# Side chains at the interface of a minibinder and an Fe/B12 periplasmic-binding protein

The starting design is a 69-residue minibinder with two helices and a trailing loop. It lies against an Fe/B12 periplasmic-binding domain-containing protein from Micrococcaceae.

Target: MKRTRLATRLTAVVAAAALALTGCSGNGDNNKGSSETIEIKHAQGTTQVPKKPEKIFSYDLASTDTLKALGTDVAGVAEFTYPEQMKYLEDDKYTKIGGPKEPDLEKVAAEKPDLIIISGRTADAYKDLSDIAPTIDMSVDATKPLESFEENTRSLAKIVDNEKEADEKLGELEKRIDEVKARAEKSDLTTMTLMVSGGKLTAYAKGSRFGIINDILGFKPAADVKASGPHGESVSFEFVKDKNPGAIFAIDRDQAIGESSGESAKQVLDNKLVNKTDAAKNNKIIYLDAANWYLVGYGLTTVPKMIDEVEKALD

Starting binder: NTEAELRARFRRIYRLLRRAEAEGASSDRIDRIERRLERVGEALKQHRRERRERFGPNGWYDYFSDDDD

On binder helix 1, R7, R11 and R15 form salt bridges with target D128 or D131, while F10 and Y14 cover a patch including target L105, A109 and I132. Helix 2 faces the acidic target residues E102 and E106, and the loop reaches target P100, I257 and L295.

All structures and binding changes here are computed, not measured. Each variant is compared with its parent, the best design up to that point.

## The helices and the acidic face

The first mutation is R11->K. Binder R11 lies against target K127, D128 and D131, pairing with D128 despite the nearby positive charge of K127. The variant is predicted to bind far more loosely than the parent and is dropped. Lysine keeps the salt bridge but loses the other contacts, and the pose shifts. Charge alone is apparently not enough here.

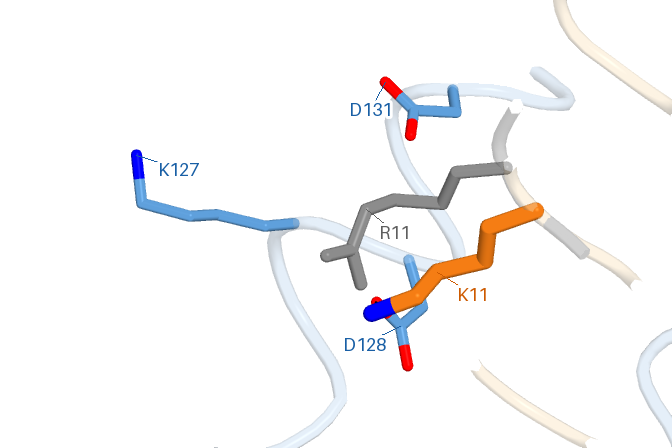
R11->K beside target K127, D128 and D131, with the old side chain gray, the new one orange and target residues blue. Throughout, dashed lines are the polar contacts of just the one model drawn; the discussion ignores those that don't recur across predictions.

R48->Y replaces a helix 2 arginine that rests on target E102. With this mutation, the modelled association improves, and the variant becomes the parent. Tyrosine still rests on E102, while a shift in pose lets binder R7 reach target P103 and hydrogen-bond to the backbone of target K101. The ring may help by reseating the binder.

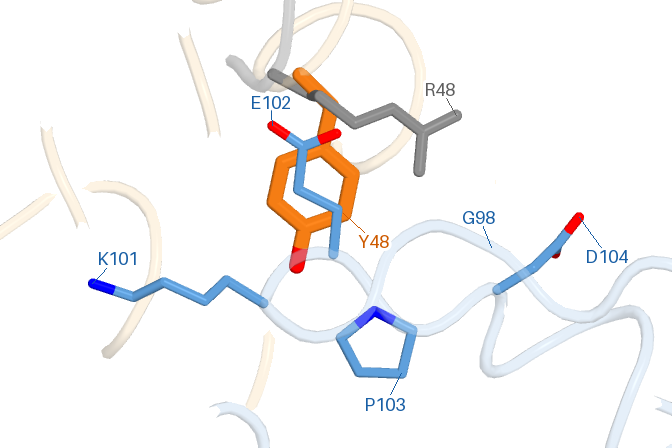
R48->Y with target K101, E102, P103 and D104.

Consider R18->H, S27->W and N58->Y together. Binder R18 hydrogen-bonds to the backbone of target D131, S27 has no stable partner, and N58 touches target I257 and bonds to its backbone. The combination tends to worsen predicted binding and is set aside. H18 and W27 only graze the target, while Y58 stays on I257 but bonds to target T81. Losing the backbone hydrogen bonds may be the cost, though no single mutation can be blamed.

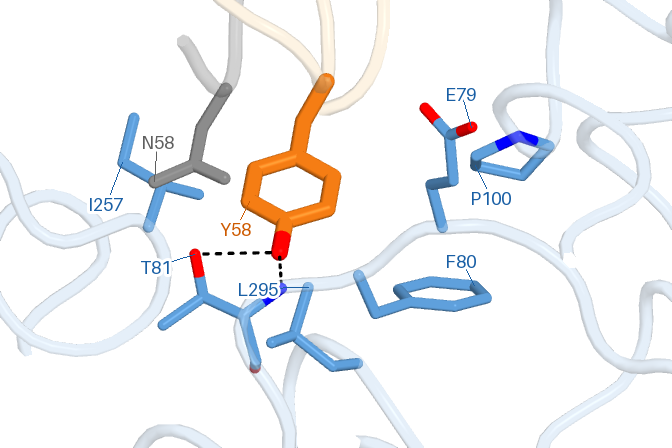
N58->Y near target T81 and I257, with the old binder laid onto the new pose.

E38->H changes a helix 2 glutamate that sits near the like charge of target E106. The computed binding is tighter than the parent's, and H38 is carried forward. Histidine lies against E106 and hydrogen-bonds to it. Exchanging repulsion for attraction probably outweighs the loss of the salt bridge from binder K45 to the same glutamate.

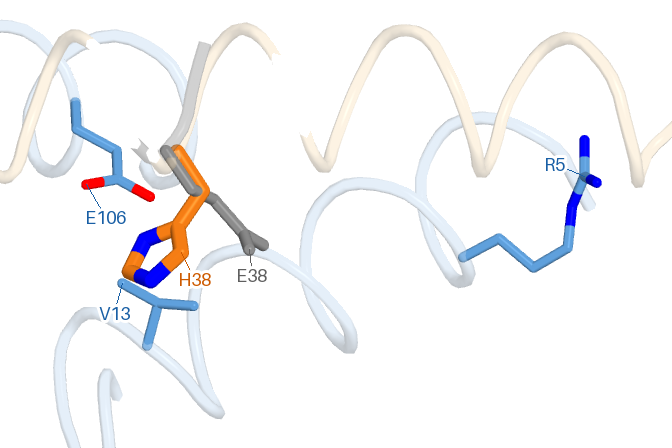
E38->H with target R5, V13 and E106.

Binder K45, also on helix 2, now pairs with target D104. With K45->R, the predicted association seems to hold, and the parent stays. The broader charged group of arginine bridges target D104 and E106, but binder R51 and Y61 lose contacts elsewhere, which may cancel the gain.

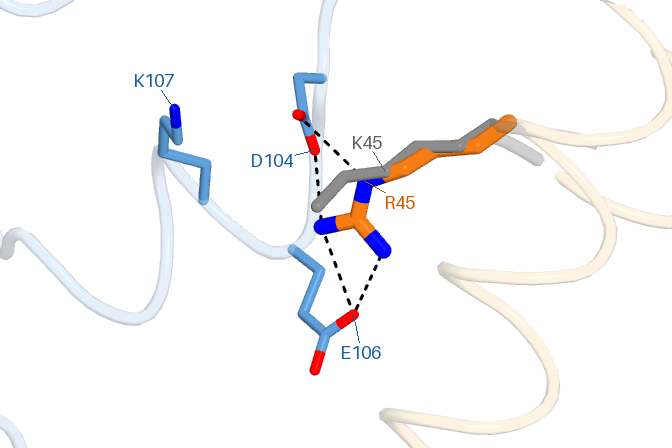
K45->R with target D104, E106 and K107.

## The loop and the helical contacts

Now take K45->R together with the loop mutations G59->A and W60->V. In the parent, K45 pairs with target D104, G59 has no lasting contact, and W60 rests on target P100. This set improves predicted binding, and all three mutations enter the parent.

R45 again bridges target D104 and E106, A59 brushes target K101, and V60 sits against target P100 and E102. As the pose shifts, binder Y61 and D62 gain backbone hydrogen bonds to target R121 and K101, respectively, and binder Y63 meets target G120. Since R45 alone makes little difference, the loop mutations probably matter, perhaps by letting the loop settle closer. Their separate shares, and any reliance on R45, are unknown.

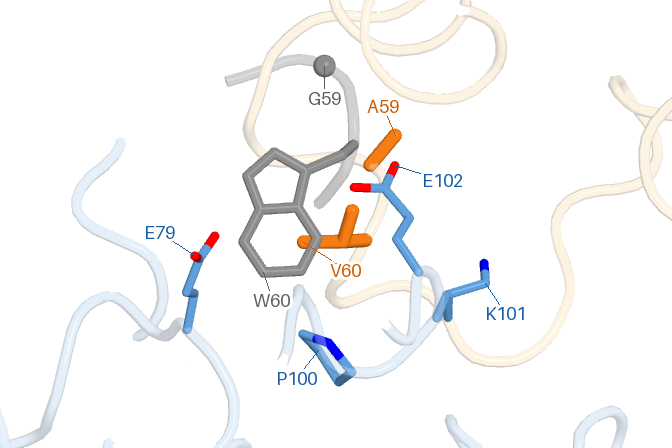
W60->V and G59->A with target E79, P100, K101 and E102.

F64->K puts a charge in place of a loop ring that lies on target P230 and H231. Binding is expected to be on par with the parent, which is retained. Lysine leaves that patch and only skims target D124, while binder A59 gains a backbone hydrogen bond to target K101. The ring's contacts appear dispensable.

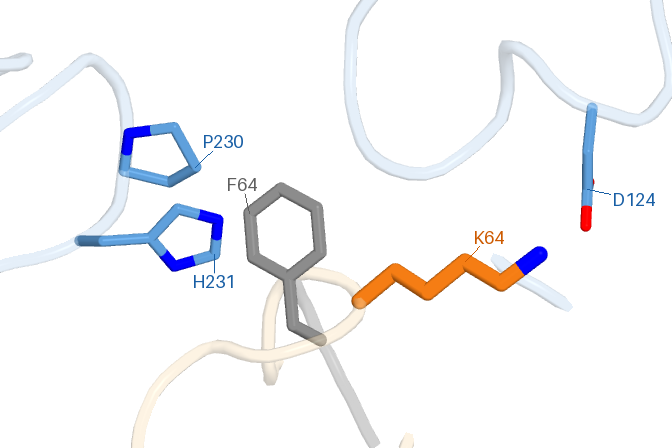
F64->K with target D124, P230 and H231.

The next variant combines F10->V, E21->Y and Y48->H in the helices. Binder F10 covers target L105 and E106, E21 has no regular partner, and Y48 rests on target E102. With these mutations, the modelled association deteriorates, so none is kept. V10 retains only L105, Y21 grazes target R3, and H48 stays on E102. Smaller side chains at 10 and 48 may cover the surface less well, but the effects cannot be separated.

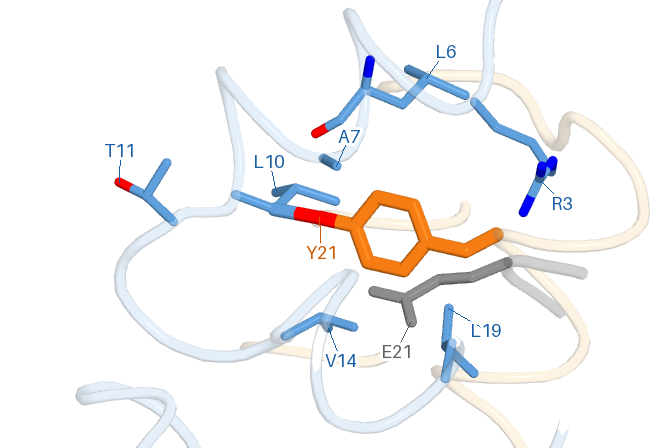
E21->Y near target R3, L6, A7 and L10.

Consider R35->G, at a helix 2 position with no persistent target contact. It tends to leave predicted binding alone, and the parent stands. Glycine finds no partner either, which suggests that this position contributes little to the interface.

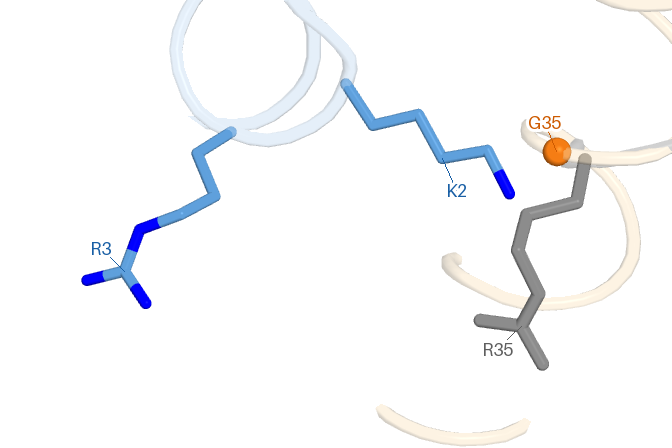
R35->G with target K2 and R3.

V60->L lengthens the loop side chain that touches target P100 and E102. The variant is predicted to bind about as well as the parent, so valine stays. Leucine keeps only E102, and binder N58 exchanges its contacts with target I257 and E259 for a hydrogen bond to target R253. The loop seems able to accommodate either aliphatic residue.

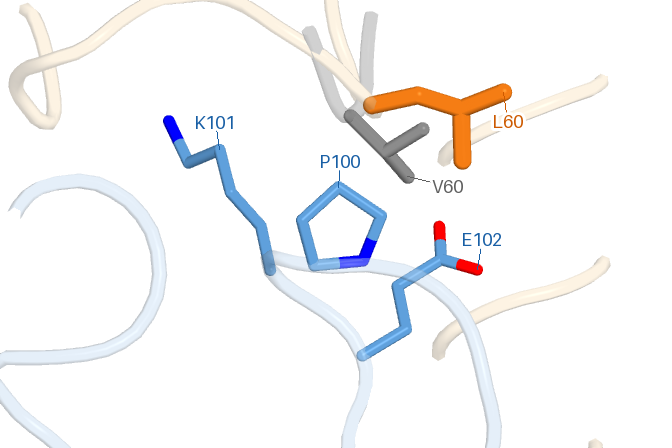
V60->L with target P100, K101 and E102.

F64->W enlarges the binder ring on target P230 and H231. With tryptophan, the computed association holds, and the parent is unchanged. W64 keeps P230, loses H231 and makes a backbone hydrogen bond to target K101. Together with the lysine variant, this suggests a permissive position.

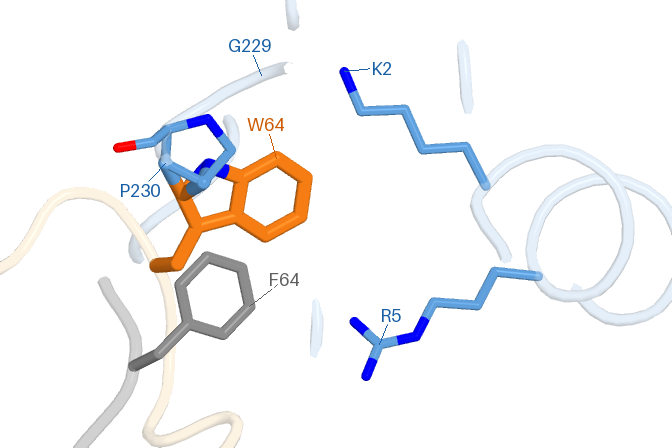
F64->W near target G229 and P230, with the old binder laid onto the new pose.

Take L44->A, R45->Y and Y61->L together. Binder L44 grazes target L105, and R45 bridges target D104 and E106. Binder Y61 nestles against target F80, I257 and L295, hydrogen-bonds to target T81, and makes backbone hydrogen bonds to target R121 and Y294. The combination greatly worsens predicted binding and is discarded.

Neither A44 nor L61 stays in contact, and Y45 lies against target G98, P103 and D104 without salt bridges. A tyrosine at 61 offers both a nonpolar ring and a hydroxyl, so its loss is a plausible cause, although the other mutations may share responsibility.

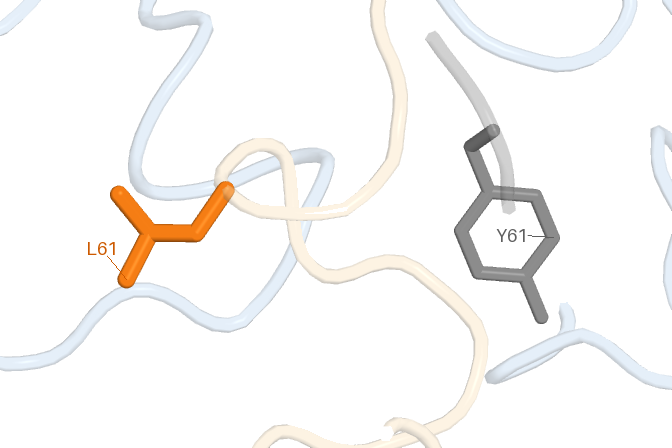
Y61->L, with the old binder laid onto the new pose and no target residue close enough to draw.

## The helix surfaces and their margins

I30->E introduces a charge at a helix 2 position with no stable target contact. Modelled binding is level with the parent, which remains in place. The pose shifts, but glutamate also finds no partner, probably because the position lies outside the interface.

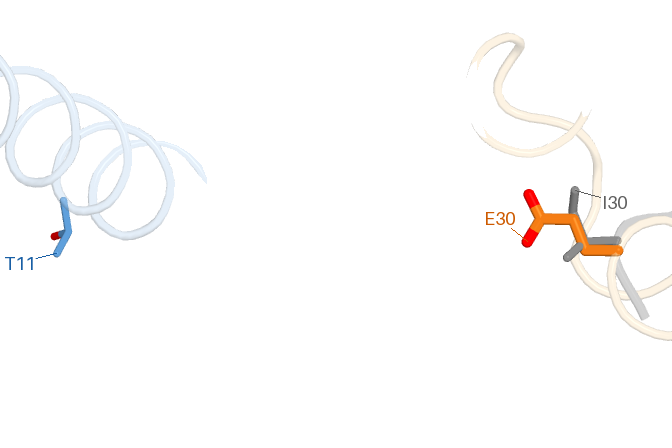
I30->E with target T11.

R11->V, E34->F and R52->K come together. Binder R11 touches target K127, D128 and D131, E34 has no consistent partner, and R52 pairs with target E102. With these mutations, the predicted association seems to hold, and the parent is kept. V11 touches D128 and D131 without a salt bridge, F34 brushes target A7 and L10, and K52 disengages.

Unlike lysine at 11, valine keeps contact with target D131, so packing may matter more than charge there. Compensation is also possible, since binder R7, F10 and L44 gain contacts with target L105 or A109.

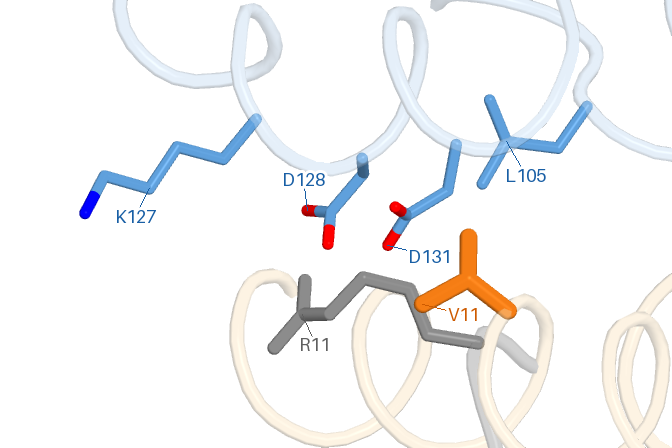
R11->V with target L105, K127, D128 and D131.

Consider E34->D, which shortens that unengaged helix 2 glutamate. It tends to leave computed binding alone and is not adopted. Although the pose shifts, aspartate likewise stays clear of the target, as would fit a peripheral position.

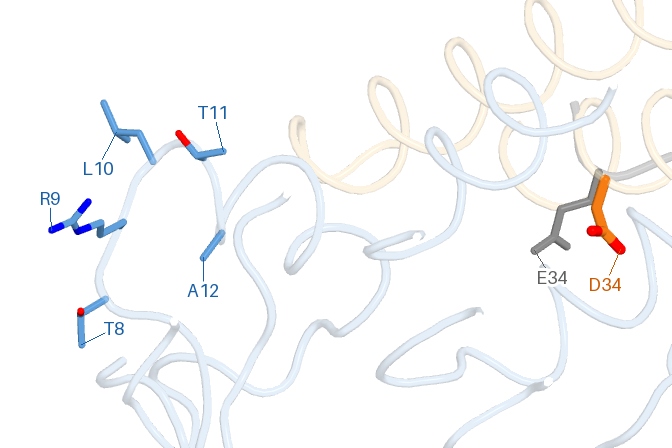
E34->D near target T8, R9, L10 and T11.

## The whole interface

The best design carries E38->H, K45->R, R48->Y, G59->A and W60->V. It is predicted to bind far better than the start, and its interface is modelled with confidence.

Final binder: NTEAELRARFRRIYRLLRRAEAEGASSDRIDRIERRLHRVGEALRQHYRERRERFGPNAVYDYFSDDDD

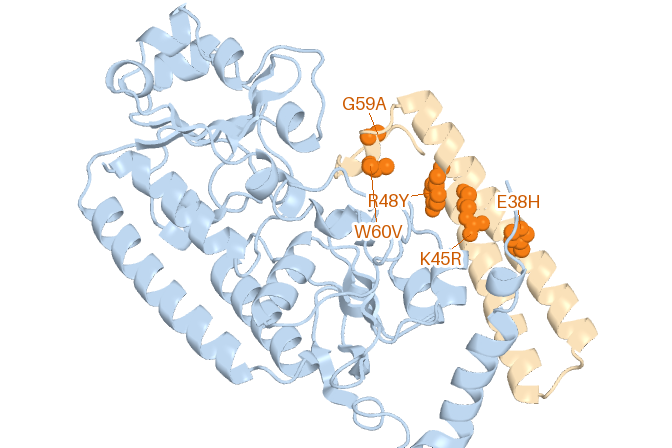
The final complex, with the target pale blue, the binder pale orange and side chains that differ from the start as orange spheres.

On binder helix 1, the predictions favor keeping aromatic F10 and Y14 over target L105, A109 and I132, with R7, R11 and R15 along target D128 and D131. Support for positions 7, 14 and 15 comes from contacts alone. On helix 2, they favor histidine at 38 as a hydrogen-bond partner for target E106 and tyrosine at 48 against target E102, with a basic residue at 45 beside target D104.

In the binder loop, they favor alanine at 59 with an aliphatic residue at 60, tested only alongside R45, and tyrosine at 61 against target F80, T81, I257 and L295. Binder positions 30, 34, 35 and 64 tolerate the substitutions tried, without predicted gain.

The predictions argue against an acid at binder position 38 and lysine at 11. Less certainly, because those mutations come in groups, they also disfavor shrinking F10 or Y48, giving up the hydrogen bonds that R18 and N58 can make to the target backbone, or stripping away the contacts of R45 and Y61.